# Fitting a nanobody to a sulfur carrier protein

This site posed a mixed chemical problem: a binder had to cover exposed hydrophobic side chains while accommodating a polar helix and a glycine-tipped tail that offered mostly backbone. The target was the molybdopterin synthase sulfur carrier subunit from Gammaproteobacteria, and the binder was a 121-residue nanobody. All structures and binding effects described here were computed, and none was tested experimentally.

Target sequence: MIKVLFFAQVRELVGCDELSLPCDYASADALRAALSERGDKWALALESGKLLVAVNQTLVPLDTPLHDGDEVAFFPPVTGG

Starting nanobody: EVKLVESGGGLVQPGGSLRLSCAASGRTSSIDFTGWYRQTPGKQRDLVAGIFSNGTTVYGDSVKGRFTISRDNTKNTVYLQMNSLKPEDTAVYYCAAMIYDYSIGGDLDYWGQGTQVTVSS

Backbone model:
């Protein structure tokens, strides 16, 4: 099982702050793509060019492998001032 | 509105430590995320460490294990404890906060003015 967390505008668009899913995804990007298929708001929230990901509280590239027991957080970047 | 004031920057030798402070005022109870970013000339600001309203923390790979973000809600202040500093950590460090604003249906971002950290022998 993996734990998926959503923050800020991502949380608000998808309408939840947490999911528990089987570890059926090779990478954080595979997870992102699969979740994007849930609907238009999911696809908008999880657009790969506008999304940060952390795995076990470390900022990582989207192609980072996932393993059973991982915590994956998706959140938007803070725009530069 | 949120106002952020950073402090604690300075000059330190490699291997040294500094503690940065980010004092927040205004709509502080609405903050979803407070983060420390750093920027070298000619480059984008990089997220170094952040803390979400639920207490979850995130770290950049290059600082994990050396830096610790923490929050004191009684002082509305977020701290970045920086240990084992390297010359590569030299940058302007900015505090930033993000609020989701329901009236506009989007995120509002607030930035401090920055504090210089220089790691040099």
């Amino acid at each position: 099982m993996i734990k998926v967390l959503f923050f800020a505008q991502v949380r608000e668009l998808v309408g939840c702050d947490e999911l528990s899913l089987p570890c059926d995804y090779a990478s954080a990007d595979a997870l992102r793509a699969a979740l994007s298929e849930r609907g238009d708001k999911w696809a908008l929230a999880l657009e790969s060019g506008k999304l940060l990901v952390a795995v076990n509280q470390t900022l990582v590239p989207l192609d980072t492998p996932l393993h059973d027991g991982d915590e994956v957080a998706f959140f938007p970047p803070v725009t530069g001032g | 509105e949120v106002k952020l004031v950073e402090s604690g920057g300075g000059l330190v030798q490699p291997g040294g430590s500094l503690r940065l402070s980010c004092a927040a005022s205004g709509r502080t109870s609405s903050i979803d995320f407070t983060g420390w970013y750093r920027q070298t000339p000619g480059k984008q600001r990089d997220l170094v460490a952040g803390i979400f309203s639920n207490g979850t923390t995130v770290y950049g790979d290059s600082v994990k294990g050396r830096f610790t973000i923490s929050r004191d809600n009684t002082k509305n202040t977020v701290y970045l404890q920086m240990n084992s500093l390297k010359p590569e950590d030299t940058a302007v460090y900015y505090c930033a906060a993000m609020i989701y604003d329901y009236s506009i249906g989007g995120d509002l971002d607030y930035w401090g003015q920055g504090t210089q950290v220089t790691v040099s022998s």

Numbering runs sequentially along each chain, not by an antibody scheme. Each trial was compared with the parent sequence, the best design up to that point, and substitutions were carried forward only where stated.

## The aromatic patch and the polar helix

Trial 1 changed F to H at position 52 and A to E at position 96, and the predicted effect on binding was strongly detrimental. Binder F52, in CDR2, had packed against target F7 and F75, while A96 had grazed target V78. The variant had no reliable pose, perhaps because both new side chains were too polar for those surfaces.

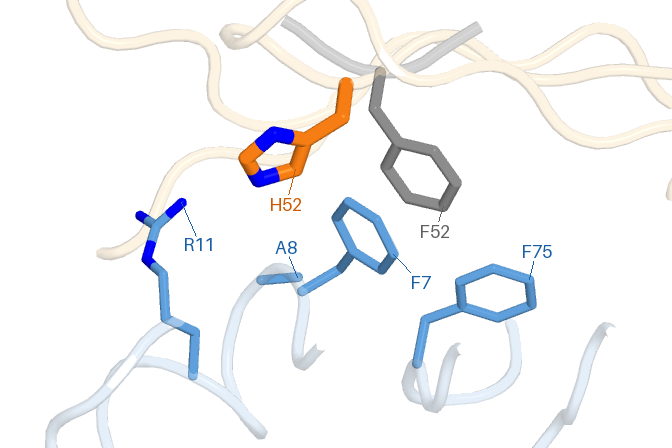
F to H at position 52 near target F7 and F75, with the old side chain gray, the new one orange and target residues blue. The close-ups each come from a single predicted structure, whose polar contacts are dashed; only those that persist from model to model count as bonds in the text.

With Y to L at position 102 and D to I at position 107, binding in trial 2 was expected to decrease sharply. In CDR3, Y102 had hydrogen-bonded to target E12, and D107 to the backbone of target Q9. Aliphatic side chains cannot make those bonds, which may explain why no dependable complex emerged.

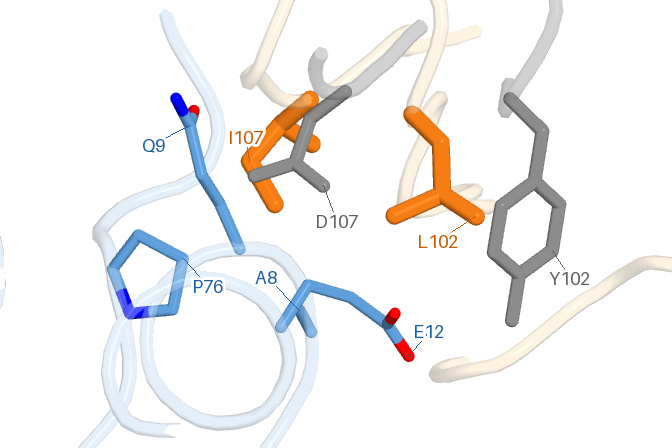
Y to L at position 102 and D to I at position 107, laid onto the parent pose near target Q9 and E12.

Under trial 3's substitutions, T to Q at position 57 and M to F at position 98, modeled binding was worse. Binder position 57 only brushed target Q57 either way. M98 had rested on target P76 and V78, whereas F98 kept only V78, and packing on target F75, T58 and Q9 thinned elsewhere. The rigid ring may have fitted less easily than methionine.

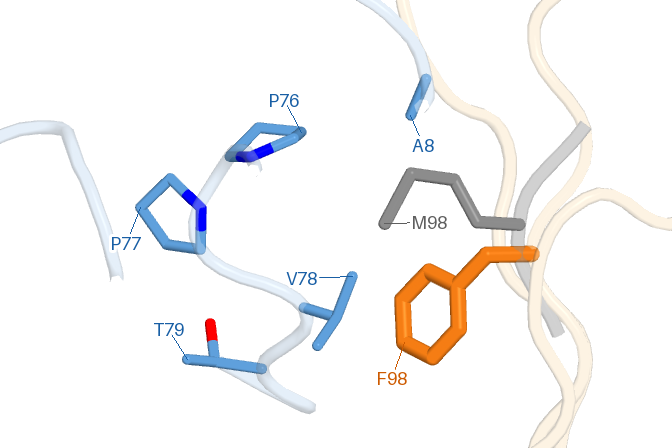
M to F at position 98, beside target P76 and V78.

Trial 4, F to N at position 52 with G to L at position 105, was flagged as probably far looser than the parent sequence in the prediction. The variant could not be placed reliably. Asparagine removed the ring facing target F7 and F75, and leucine may have restricted the loop where G105 had skimmed target Q9.

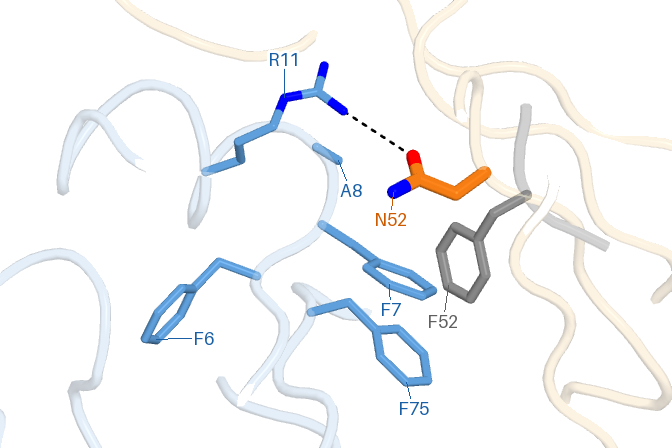
F to N at position 52, near target F7, R11 and F75.

The bottom line on trial 5, V to L at position 58 and Y to F at position 100, was much poorer predicted binding. Binder V58 had sat against target A54 and F75, and Y100 against target Q9 and E12. No trustworthy pose remained to show why such conservative changes cost so much.

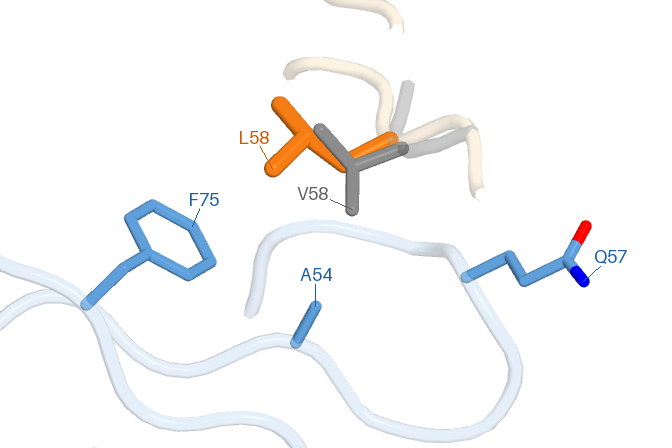
V to L at position 58, among target A54, Q57 and F75.

When trial 6 changed M to I at position 98 and D to L at position 107, computed binding went down. I98 kept target V78 but lost P76, and L107 gave up the hydrogen bond to target Q9 to lie against target T79 and G80. The pose shifted, giving Y100 new contacts with target A8, P76 and P77. These apparently did not repay the broken salt bridge from binder D32 to target R11 and the reduced packing on target A54 and F75.

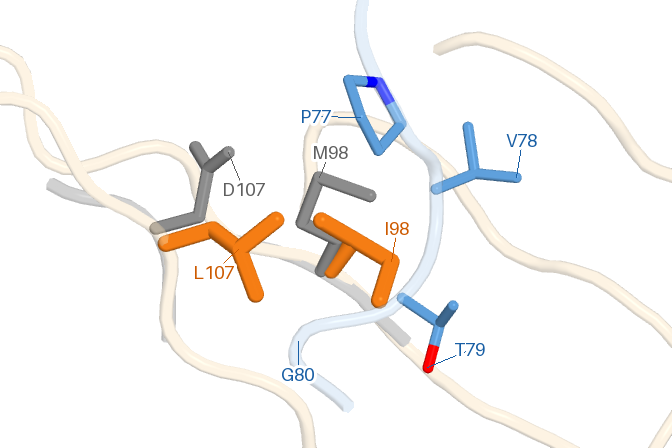
M to I at position 98 and D to L at position 107 near target V78, T79 and G80, with the old binder laid onto the new pose.

In trial 7, the predicted effect of Y to I at position 100 and D to I at position 107 was severely detrimental. Both original residues had touched target Q9, and Y100 had also covered target E12. Removing a broad ring and a hydrogen-bonding group together plausibly loosened the hold on the helix, although no credible pose was available to inspect.

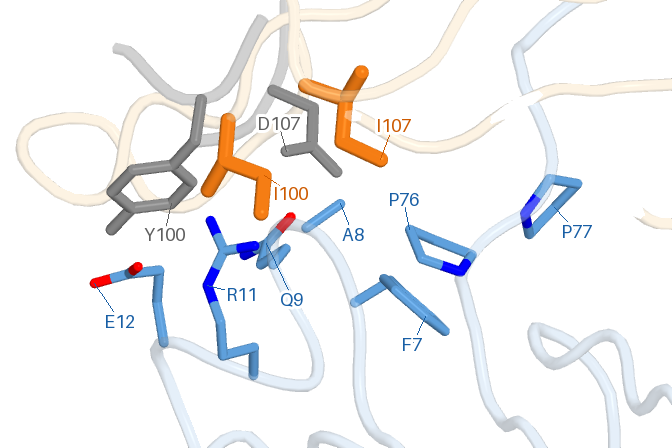
Y to I at position 100 and D to I at position 107, laid onto the parent pose near target Q9 and E12.

## The target's tail and the CDR2 contacts

Once trial 8 changed G to L at position 106 and D to G at position 109, binding was expected to increase greatly. Position 106 stayed at the fringe of target Q9. D109 had packed on target V78 and hydrogen-bonded to target T79, whereas G109 scarcely reached either, so these contacts did not explain the gain. Glycine may have relaxed the loop or avoided the cost of partly burying a charge. Both substitutions entered the parent sequence.

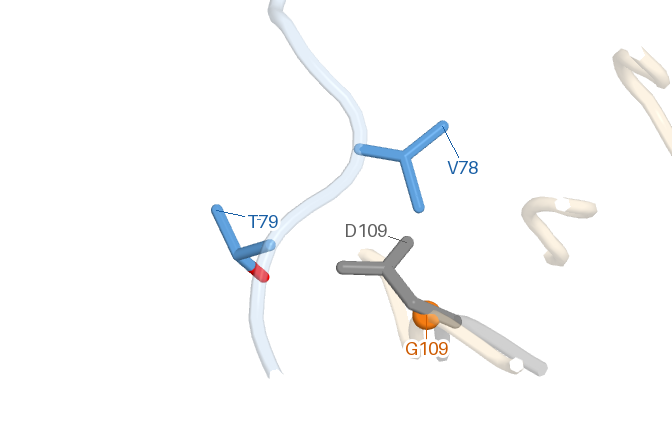
D to G at position 109, beside target V78 and T79.

Under N to Y at position 54 and Y to W at position 59, modeled binding in trial 9 was far worse. Position 54 traded a marginal contact with target F7 for one with R11. W59 preserved the backbone hydrogen bonds to target Q57 and L59, while binder K64 stopped packing on target T58. These small changes left the large penalty mostly unexplained.

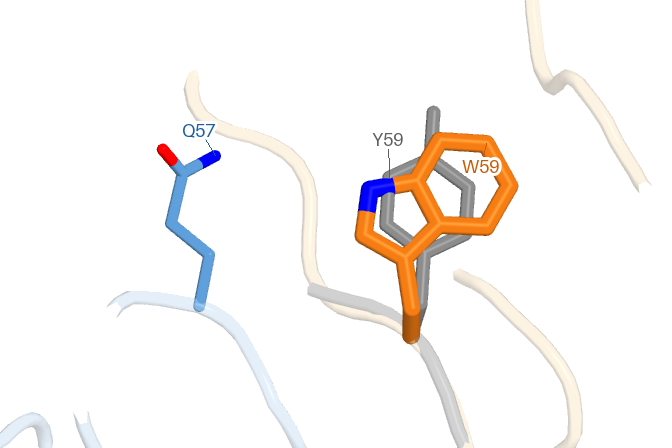
Y to W at position 59, beside target Q57.

The prediction flagged trial 10, F to Y at position 52 and G to Q at position 109, as probably much looser than the parent sequence. No convincing pose was found. Either the added hydroxyl near target F7 and F75 or the restored bulk near target V78 and T79 could have been responsible.

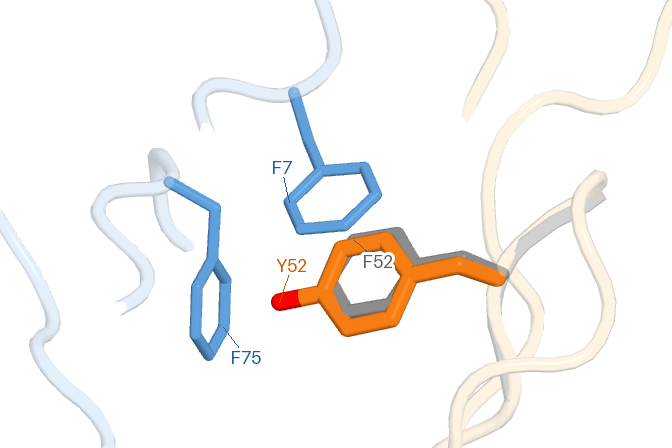
F to Y at position 52, laid onto the parent pose beside target F7 and F75.

For trial 11, T to R at position 57 and L to Y at position 106, the upshot was essentially unchanged predicted binding. In this parent sequence, binder T57 hydrogen-bonded to target Q57. R57 lost those bonds, binder N54 gained packing on target F7, and position 106 remained peripheral to target Q9. The changes may have been minor or may have canceled, and neither substitution was kept.

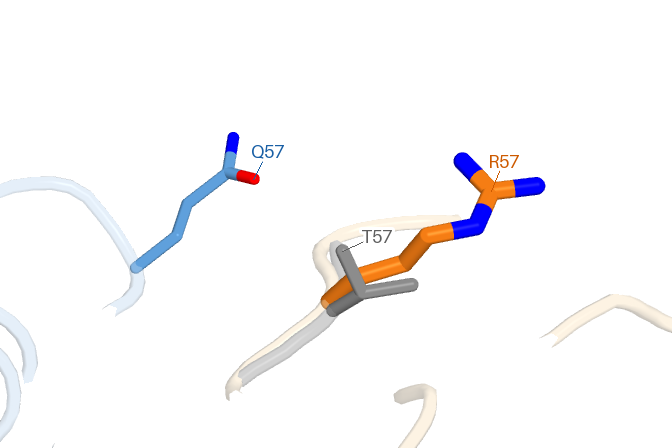
T to R at position 57, beside target Q57.

When trial 12 changed V to S at position 58 and A to Y at position 97, computed binding fell steeply. The variant's placement was uncertain. Serine offered little nonpolar surface to target A54 and F75, and tyrosine may have been too large where A97 had only grazed target V78.

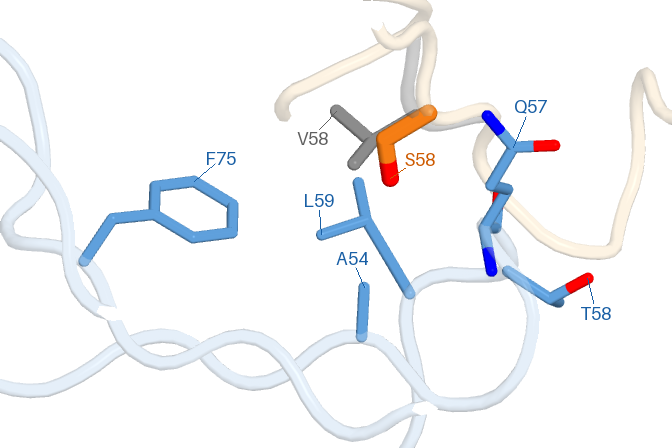
V to S at position 58, laid onto the parent pose near target A54 and F75.

The predicted effect of trial 13, F to L at position 52 and A to W at position 96, was highly unfavorable. Leucine kept hydrophobicity but offered target F7 and F75 no flat ring. A96 by then packed on target V78, so tryptophan may have crowded it. Without a reliable pose, both ideas remained inferences.

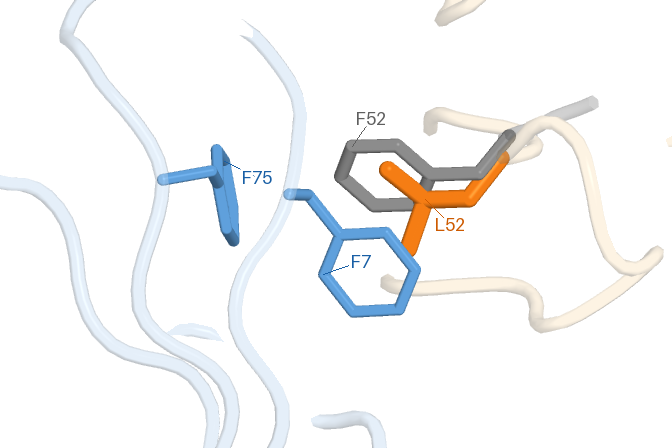
F to L at position 52, beside target F7 and F75.

## CDR3 and the neighboring hydrophobic surface

With M to S at position 98 and L to E at position 106, binding in trial 14 was expected to increase. M98 had packed on target A8, P76 and V78, while S98 merely brushed V78. E106, like leucine, hardly touched target Q9. Binder G109 gained a backbone hydrogen bond to target T79, suggesting that a smaller residue 98 let the tail settle, though neither substitution was tested alone. Both were carried forward.

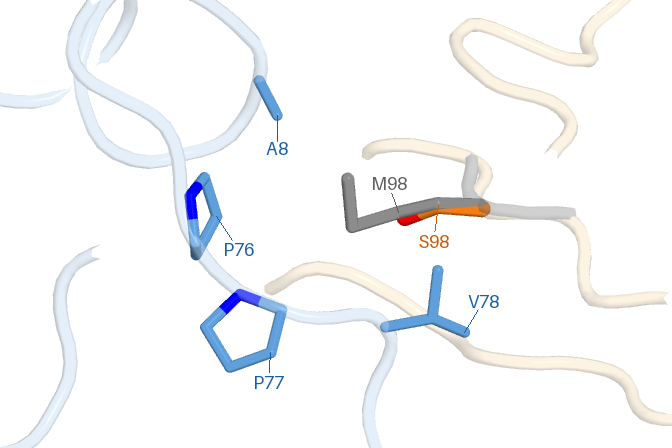
M to S at position 98, near target A8, P76 and V78.

Under trial 15's Y to F at position 100 and D to L at position 107, modeled binding was far worse. F100 still covered target Q9 and E12, but L107 exchanged hydrogen bonds to target Q9 for packing on target P76. Binder G105 gained a backbone bond to Q9, while binder D32 and T57 lost bonds to target A8 and Q57, respectively. Hydrophobic contact seemed a poor replacement for this polar network.

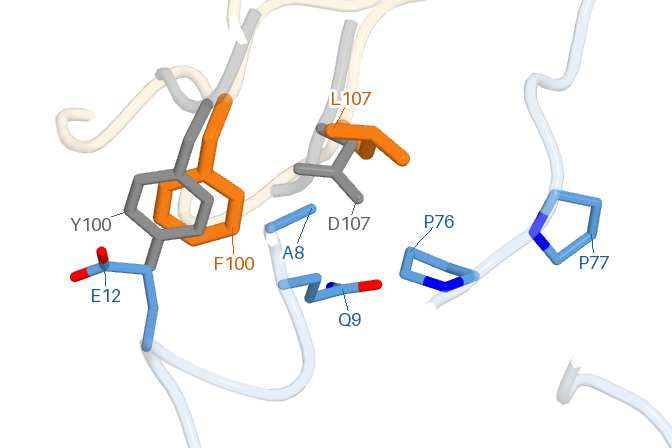
Y to F at position 100 and D to L at position 107, near target Q9, E12 and P76.

Trial 16, F to Y at position 52 with Y to A at position 59, was predicted to be probably looser than the parent sequence. Y52 still lay against target F7 and F75, and A59 kept the backbone pairing with target Q57 and L59. The contacts therefore did not account for the decline.

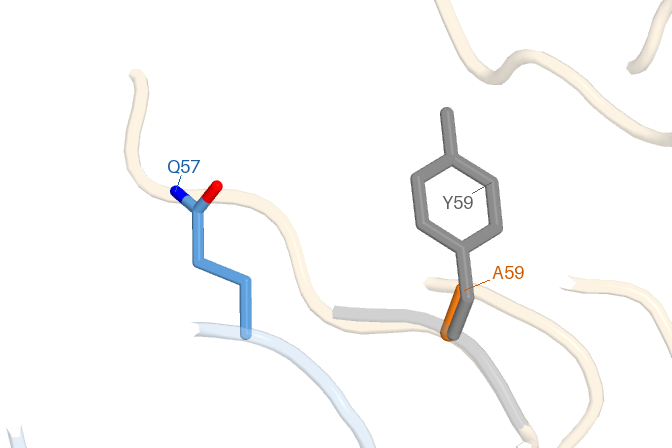
Y to A at position 59, beside target Q57.

The bottom line on trial 17, F to W at position 52 and A to F at position 97, was poorer predicted binding. W52 retained target F7 and F75, and position 97 stayed marginal to target V78. Binder G105 gained a backbone bond to target Q9, but D32 lost its bond to target A8 and V58 left target A54. The added bulk may have disturbed the surrounding fit.

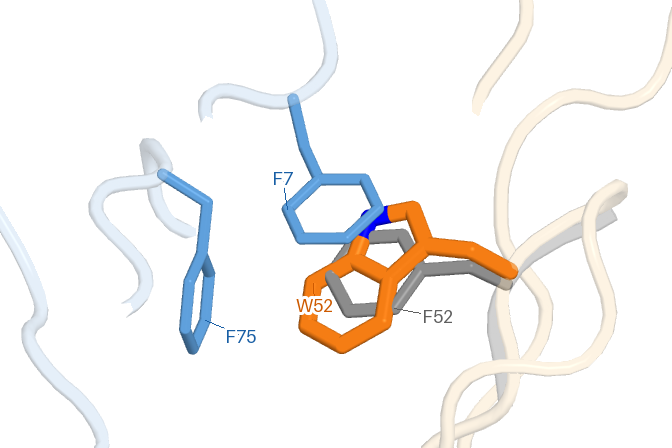
F to W at position 52, beside target F7 and F75.

## What the interface asked of a binder

The best design came from trial 14 and was predicted to bind far better than the start. Its net substitutions were M to S at position 98, G to E at position 106 and D to G at position 109.

Final nanobody: EVKLVESGGGLVQPGGSLRLSCAASGRTSSIDFTGWYRQTPGKQRDLVAGIFSNGTTVYGDSVKGRFTISRDNTKNTVYLQMNSLKPEDTAVYYCAASIYDYSIGEDLGYWGQGTQVTVSS

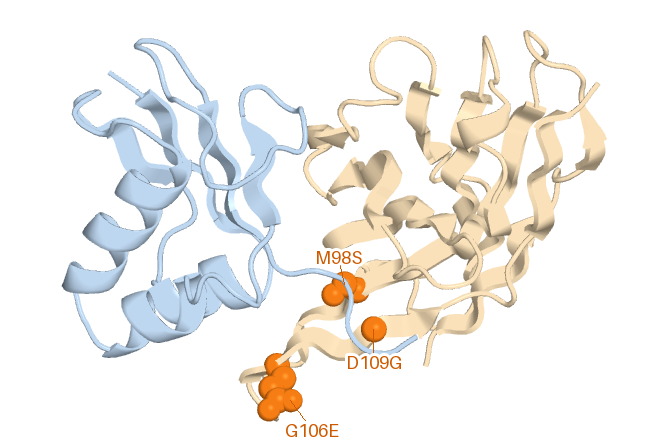
The final complex, with the target pale blue, the binder pale orange and side chains that differ from the start as orange spheres.

The predictions favored closely fitted hydrophobic cover, with binder F52 on target F7 and F75, and V58 on target A54 and F75. At the helix they favored keeping Y100, Y102 and D107, which supplied aromatic packing and hydrogen bonds to target Q9 and E12. The modeled interface also rested on the backbone pairing of binder Y59 and on residues never varied, including D32 against target R11, K64 against target N56 and T58, and F33, Y37 and W111 around target V78.

Near the tail, the predictions favored small residues, serine at binder position 98 and glycine at 109, while position 106 accepted varied chemistry. They disfavored variants that replaced F52, V58, Y59 or Y100, made 102 or 107 aliphatic, or enlarged A96 or A97. Because every trial paired two substitutions, these preferences for individual positions remained inferences.